Student: The target is large ribosomal subunit protein eL30 from an unclassified Candidatus Micrarchaeota archaeon: MAYDIDKEIRIAVDTGKVKFGSRTAEKELLVGSPKLIIMASNLKLENAAEYQRLSGLSEIPVYQYGGTSLQLGSICGKPFPVSMLIVYEEGNSKIIVAASGKAEKSADTSSGRKKKKSK

The starting design is a 94-residue minibinder: QSEKEQVIAFFEEMKKYAPEEIRKEAEKMKEVAKKSPKALEKYLKKQFEKYGISPKEAEAEFEQYGGFKGFLIELYREYKEERRRRERRRRRRQ

Modelled complex:
Amino acid sequence: MAYDIDKEIRIAVDTGKVKFGSRTAEKELLVGSPKLIIMASNLKLENAAEYQRLSGLSEIPVYQYGGTSLQLGSICGKPFPVSMLIVYEEGNSKIIVAASGKAEKSADTSSGRKKKKSK
Amino acid sequence: QSEKEQVIAFFEEMKKYAPEEIRKEAEKMKEVAKKSPKALEKYLKKQFEKYGISPKEAEAEFEQYGGFKGFLIELYREYKEERRRRERRRRRRQ
């Protein structure tokens, strides 16, 4: 099953429960229990690595979104950059499954193709 | 005064490229900017706080772009580029 990550993020924002911000995401990685954290592609490298390390310790999944913080903000319908998106409830979205990569090798969908085309 | 007018003109240009779901926000930002650029920055910090972005977090984001004005310029460029991407995808799907 192939998922459109951008669409699933928008559905999660519209029908689920989310928060925004890197400070909130760091706090949640340390002491919280969100279901998923999504981070933009233009974070500083050392910060992204630290969030992935905290993900492993906290068992909170951290998904690397392929677009920039401004693109992620645009998907969420906001006029500001979104570096980190915190998902507490996915609502009607399939974002948790889509971000986990459960759609393995069944199709060369947006994930795999974006990697090859984005440069 | 002149700075204030530049900010208002900037939002007029940004509205041309903003997606429909963001246009209401752009209109509101323009109305606040008529008061002052500082009033707009304060308004945006309050809007960001509703979505879990603290005022200090917002300041850090603005500073990465060289200040609030630099942030607005980059936001404009992203909307313009996003509009171009949507147009190219539409033509390709034909």
């Amino acid at each position: 099953m192939a998922y459109d990550i951008d669409k699933e993020i928008r559905i999660a924002v519209d029908t689920g429960k989310v928060k925004f911000g890197s400070r909130t995401a760091e706090k949640e990685l340390l002491v919280g229990s969100p279901k998923l954290i999504i981070m933009a592609s233009n974070l500083k490298l050392e910060n992204a690595a630290e969030y992935q390390r905290l993900s492993g310790l906290s068992e909170i999944p951290v998904y690397q979104y392929g677009g920039t913080s401004l693109q992620l903000g645009s998907i969420c319908g906001k006029p500001f950059p979104v570096s980190m998106l915190i998902v507490y409830e996915e609502g009607n979205s399939k974002i948790i499954v889509a971000a986990s990569g459960k759609a393995e090798k069944s199709a060369d969908t947006s994930s795999g193709r974006k990697k090859k085309k984005s440069k | 005064q002149s700075e204030k007018e530049q900010v208002i003109a900037f939002f007029e240009e940004m509205k041309k490229y903003a997606p429909e779901e963001i246009r209401k926000e752009a209109e509101k930002m323009k109305e606040v900017a008529k008061k002052s650029p500082k009033a707009l920055e304060k308004y945006l910090k309050k809007q960001f706080e509703k979505y879990g972005i603290s005022p200090k977090e917002a300041e850090a984001e603005f500073e990465q772009y060289g200040g609030f004005k630099g942030f607005l310029i980059e936001l404009y460029r992203e909307y313009k580029e996003e509009r171009r991407r949507r147009e190219r995808r539409r033509r390709r799907r034909q």

How does it sit?

Tutor: Its helices and loops gather around the target's G77–P81 loop, also reaching target F20–R23 on one side and L70 and Q71 on the other. Every structure and outcome here is a computed prediction, with no binding measured.

Student: The first step combines E25F, Y51L, I53V and Y65H. E25 touches target P79, Y51 and I53 both meet target F20 and F80, and Y65 grazes target N42, S69 and L70. Is this bad news for binding?

Tutor: Yes, predicted binding worsens, so the start remains the running best. No reliable pose emerges. Shrinking both residues over the target's phenylalanines may cost packing, but the four changes can't be separated.

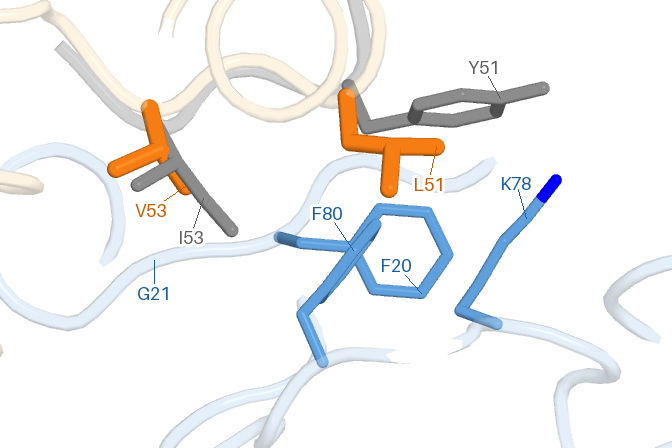
Y51L and I53V laid onto the earlier pose near target F20 and F80, with old side chains gray, new ones orange and target residues blue. Each close-up shows one of several predicted models, with close polar atoms joined by dashes; the text counts only contacts that most of the models share.

Student: F71, in helix 5, rests on target P81. Would F71Y be preferred over the running best?

Tutor: No, predicted binding is similar, so F71 stays. Tyrosine keeps P81, reaches target L70 and hydrogen-bonds to the backbone of target P79. Its hydroxyl may only repay the cost of leaving water.

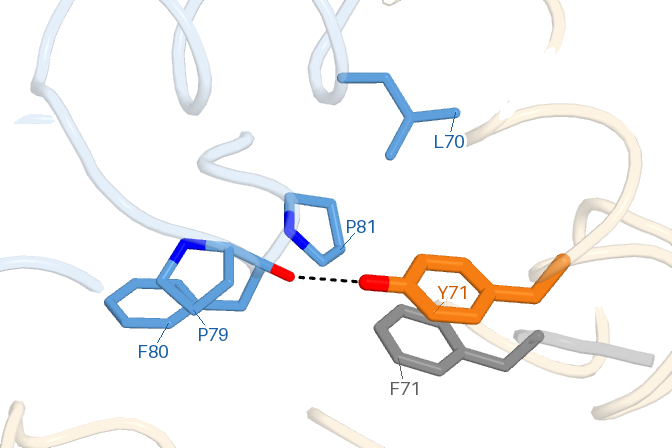
F71Y beside target L70, P79, F80 and P81.

Student: Y51, in helix 3, lies against target F20, K78 and F80. Is the binder worse after Y51R?

Tutor: No, it is predicted to bind about the same, and Y51 stays. The pose changes, with arginine against target G77 and P79 and its backbone bonded to target R10, so this says little about arginine in the original site.

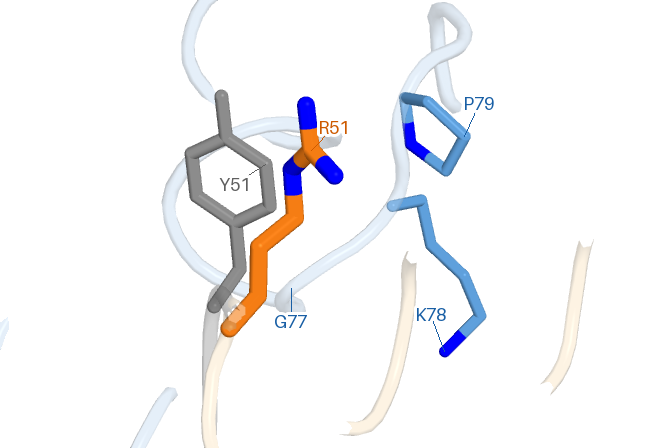
Y51R near target G77, K78 and P79, with the old binder laid onto the new pose.

Student: E21 brushes target G77, and E78 lies on target L70 and Q71. E21Q with E78F: keep or toss?

Tutor: Either, as predicted binding is much the same; the running best stands. The variant's placement is uncertain, so its contacts offer no explanation.

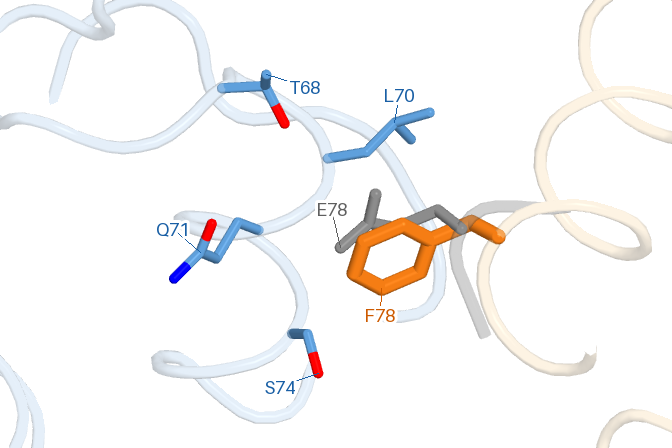
E78F laid onto the earlier pose near target L70, Q71 and S74.

Student: F48, in helix 3, presses on target F80. How is binding affected by F48M?

Tutor: Very positively, in the prediction, and this becomes the running best. Methionine still meets F80. Binder F62 gains target P81, while E61 and Y65 bond to the backbones of target S83 and S69. Binder E78 loses target L70, and Y79 loses its bond to target K78. A flexible chain replacing a rigid ring probably lets helix 4 settle closer.

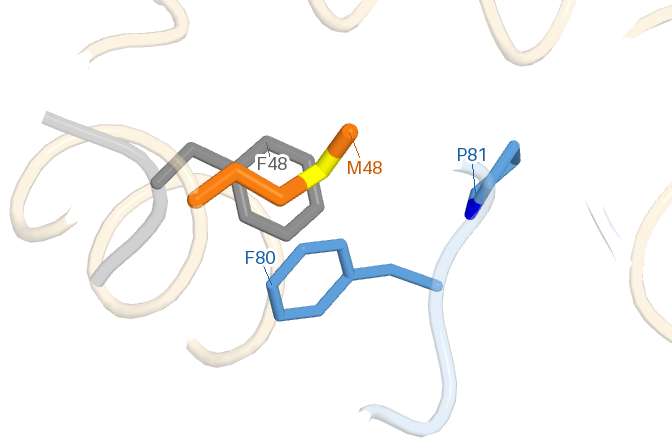
F48M beside target F80 and P81.

Student: L75, in helix 5, contacts target L70. What happens to affinity with L75M?

Tutor: Predicted affinity falls, so leucine stays. Methionine touches target L70 and P79, but binder Y65 loses its bond to the S69 backbone. This spot may prefer leucine's branched shape.

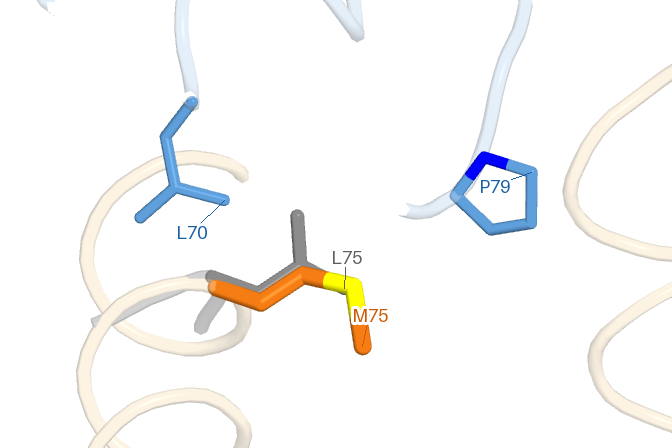
L75M beside target L70 and P79.

Student: M48 meets target F80, and the backbone of loop residue G52 bonds to target T24. Are M48I and G52Y bad news?

Tutor: Yes, predicted binding is far worse, and both are dropped. There is no dependable pose. Tyrosine may crowd a turn that needs glycine, or isoleucine may fit F80 poorly.

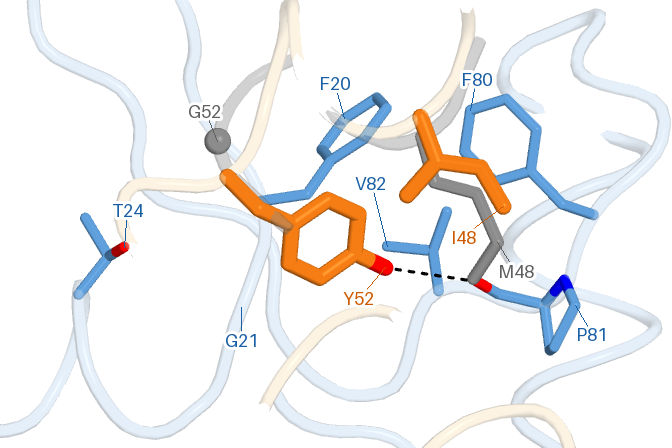
G52Y and M48I near target F20, T24 and F80.

Student: R90, late in helix 5, has no lasting target contact. Would R90E be preferred?

Tutor: No, neither is predicted to bind better, so R90 stays. Glutamate is equally detached, which probably makes the charge unimportant, although binder Y65 loses its bond to the target S69 backbone.

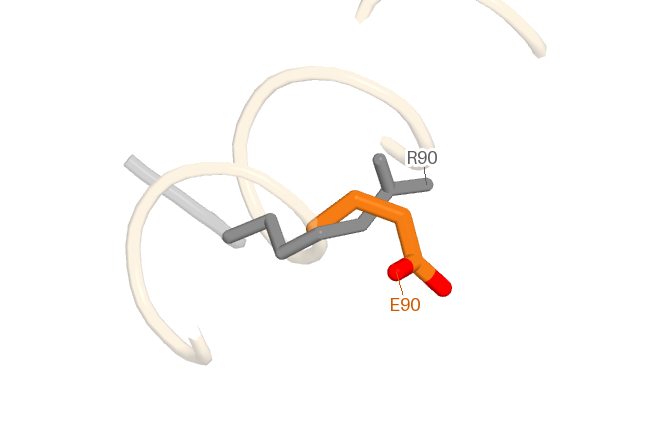
R90E, with the old binder laid onto the new pose and no target residue close enough to draw.

Student: Next come I22L, Q47E, E82M and R85E. I22 now only grazes target S74, Q47 grazes target F80, and the other two make no steady contact. Is the binder worse?

Tutor: No, it is predicted to bind better, and all four enter the running best. L22 lies against target S74, G77 and K78, and M82 also reaches S74. E47 still only grazes, and E85 remains free. The added nonpolar packing is the likely reason, though no change is tested alone.

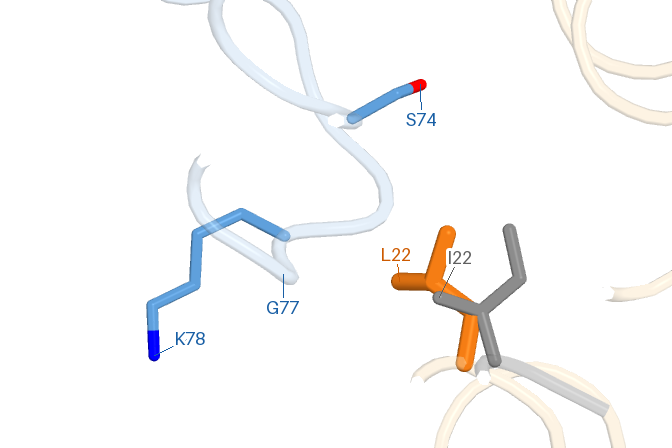
I22L beside target S74, G77 and K78.

Student: In helix 4, E57 bonds to the backbone of target S22 and R23, F62 covers target P81, and Q64 bonds to target N42 and S83. Y65 bonds to target N42, S69 and L70. E57S, F62S, Q64L and Y65H: keep or toss?

Tutor: Toss; predicted binding worsens sharply, with no trustworthy pose. Losing aromatic surface and several hydrogen-bond partners together plausibly unseats this helix.

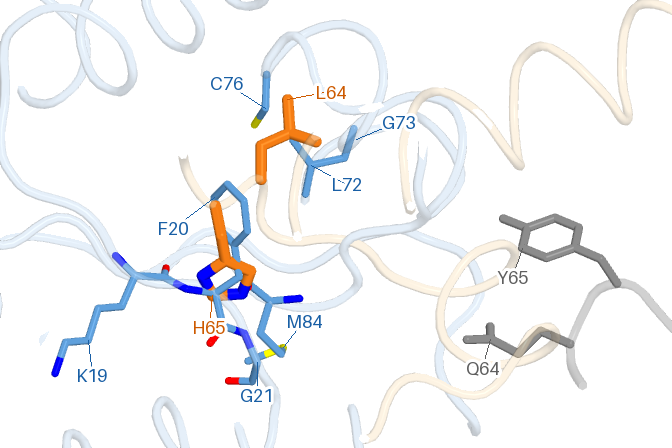
Y65H and Q64L laid onto the earlier pose, with target K19, F20, G21 and L72 among the residues drawn.

Student: M48 sits on target F80, and R89 forms a salt bridge with target D4. How is binding affected by M48I with R89E?

Tutor: Negatively, by prediction, so neither stays. Isoleucine keeps F80, but the salt bridge disappears. Binder Y51 gains F80 while losing its backbone bond to target F20, and E61 gains a bond to target S69. Either the charge reversal or isoleucine's stiffer shape could be responsible.

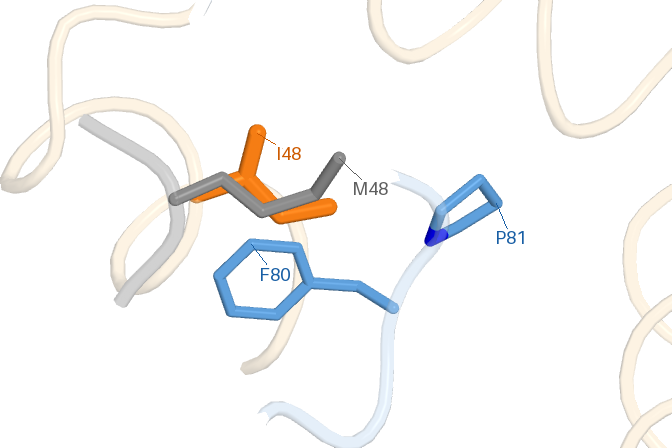
M48I beside target F80 and P81.

Student: L22 covers target S74, G77 and K78, and L75 covers target L70 and P79. What happens to affinity with L22F and L75V?

Tutor: Predicted affinity falls steeply, and both leucines stay. F22 merely brushes S74, V75 keeps only L70, and binder M82 loses S74. The ring may be too bulky and valine too short.

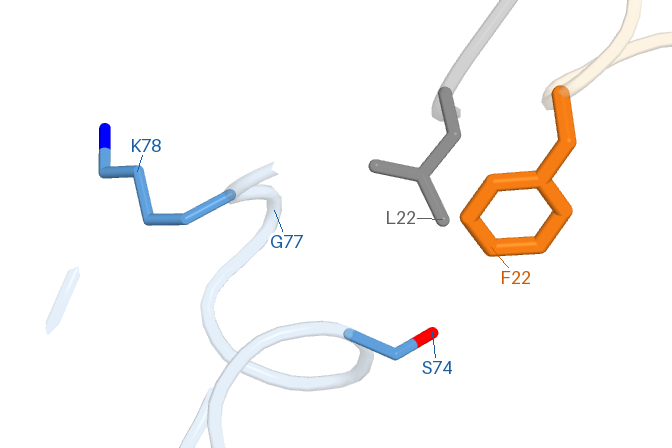
L22F near target S74, G77 and K78.

Student: E25 touches target P79, K42 has no steady partner, M48 meets target F80, and L75 meets target L70 and P79. Are E25A, K42R, M48R and L75M bad news?

Tutor: Yes, predicted binding is much worse, and all are discarded. A25 and R48 keep their contacts and R42 stays free, but M75 only skims its partners. Binder E61, F62 and Q64 lose contacts with target S83, P81 and N42. A charge beside F80 may disturb the fit, and L75M is already unfavorable alone.

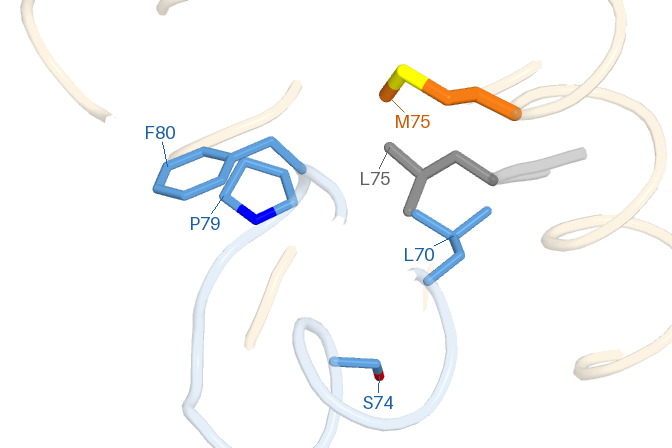
L75M near target L70, S74, P79 and F80.

Student: L22 and E25 lie along target S74–P79, I53 spans target F20 and F80, and E57 holds target G21–R23. Would L22A, E25Q, I53V and E57R be preferred?

Tutor: No, the running best is predicted to bind far better and stays. A22 loses contact, Q25 just brushes target K78, V53 loses F80, and R57 only grazes target S22. The shorter chains probably leave gaps, and arginine cannot accept backbone hydrogen bonds as glutamate does.

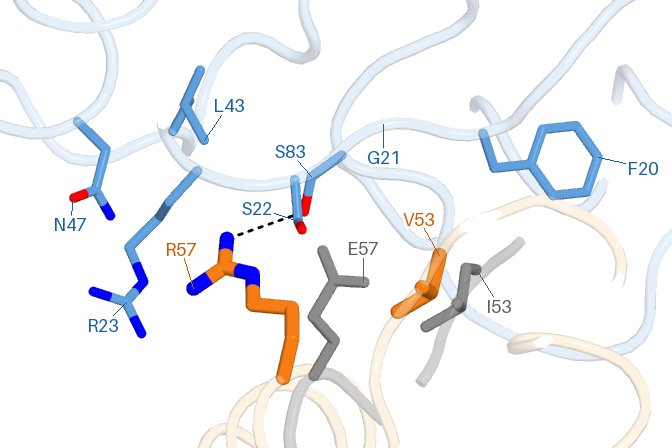
E57R and I53V near target F20, G21, S22 and R23.

Student: Loop residue E21 now rests against target R10, while K46 has no steady partner. Is the binder worse after E21D and K46E?

Tutor: No, predicted binding improves, and both join the running best. D21 forms a salt bridge with R10, while E46 stays unengaged. The shorter acid may place its charge better, though K46E could contribute by making the binder more negative toward a basic target.

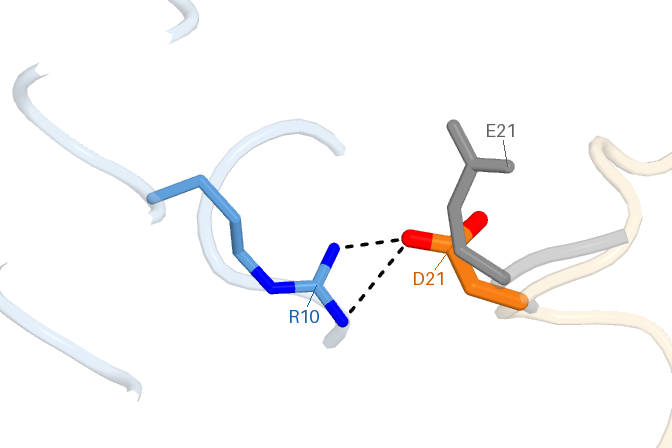
E21D beside target R10.

Student: K56 has no steady partner, and L75 rests on target L70 and P79. K56E with L75M: keep or toss?

Tutor: Toss; predicted binding worsens. E56 forms a salt bridge with target R23, binder E57 bonds to that residue's backbone, and M75 keeps both contacts. Those contacts don't explain the loss, but L75M's earlier result makes it the suspect.

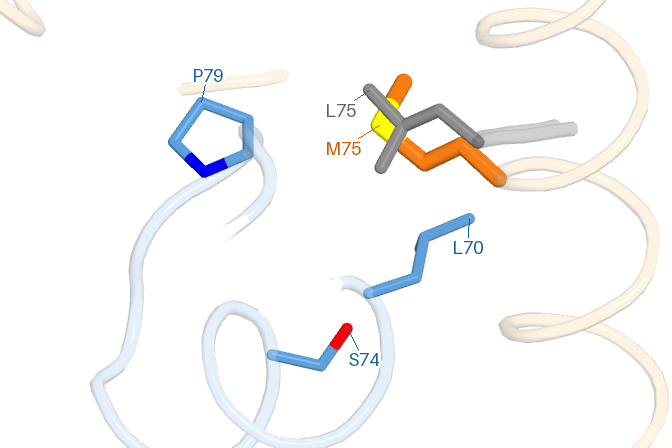
L75M near target L70, S74 and P79.

Student: A60, in helix 4, makes no lasting contact. How is binding affected by A60E?

Tutor: Hardly at all, by prediction, so alanine stays. Binder E61 and Y65 gain bonds to the target backbone, but E60 finds no steady partner, so its charge probably adds little.

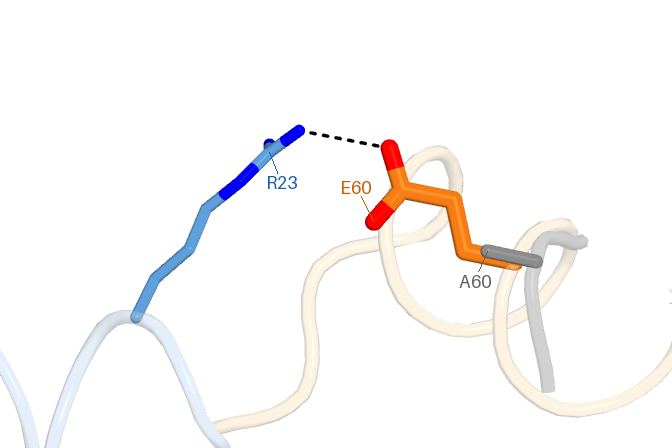
A60E near target R23.

Student: M29, in helix 2, touches target P79, and M48 touches target F80. What happens to affinity with M29V and M48L?

Tutor: Predicted affinity drops greatly, and both methionines stay. V29 no longer reaches the target. L48 keeps F80, but binder I53 loses it and E57 loses a bond to target S22. Methionine's reach may matter at either position.

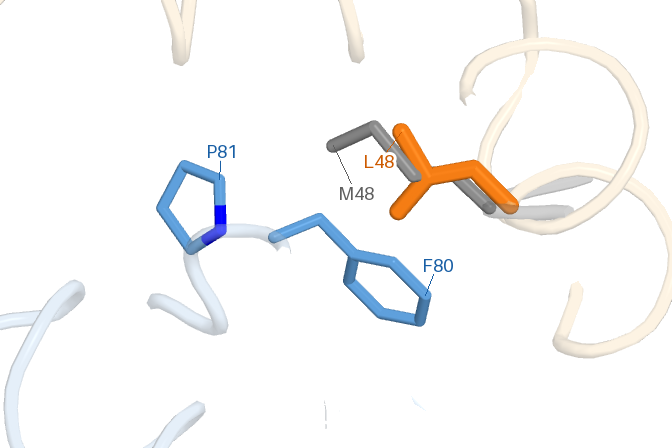
M48L beside target F80 and P81.

Student: E41, in helix 3, has no steady target contact. Is E41R bad news?

Tutor: Neither good nor bad in the prediction, and E41 stays. Binder F62 loses target P81, but arginine has no partner either, probably lying too far away to matter.

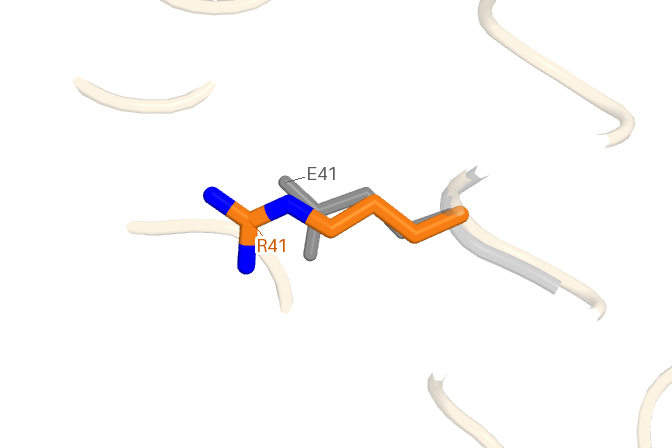
E41R, with no target residue close enough to draw.

Student: Which design is best overall?

Tutor: The one carrying E21D, I22L, K46E, Q47E, F48M, E82M and R85E, with a confidently modelled interface and far better predicted binding than the start: QSEKEQVIAFFEEMKKYAPEDLRKEAEKMKEVAKKSPKALEKYLKEEMEKYGISPKEAEAEFEQYGGFKGFLIELYREYKEMRRERERRRRRRQ

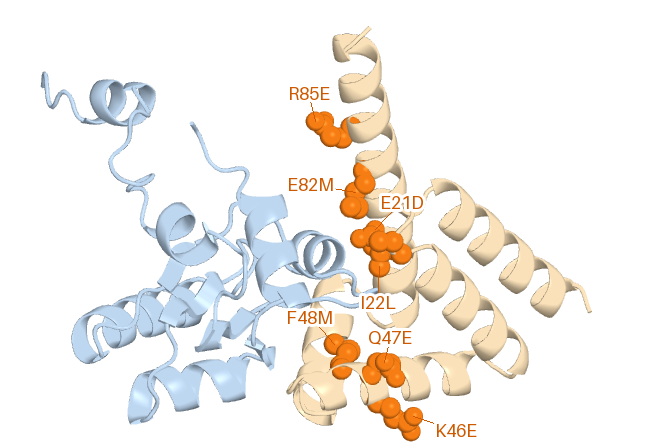
The final complex, target pale blue and binder pale orange, with side chains that differ from the start as orange spheres.

Student: What does this target want from a binder?

Tutor: The predictions favor nonpolar packing around target P79, F80 and P81, supplied by binder M29, M48, I53, F62, F71 and L75. Flexible methionine at 48 and leucine at 75 have the clearest support, each from a single change. Evidence from combined changes favors L22 and M82 beside target S74, and D21 facing target R10. Around that core, binder Y51 and G52 hold target F20 and T24, acidic E57 and E61 bond to target S22 and S83, and Y65 pairs ring packing with hydrogen bonds near target L70.

The predictions argue against methionine at 75, and against combinations that shorten the packing side chains, replace M48 or strip helix 4 of its hydrogen bonds. Single charge changes at 41, 60 and 90 make little predicted difference.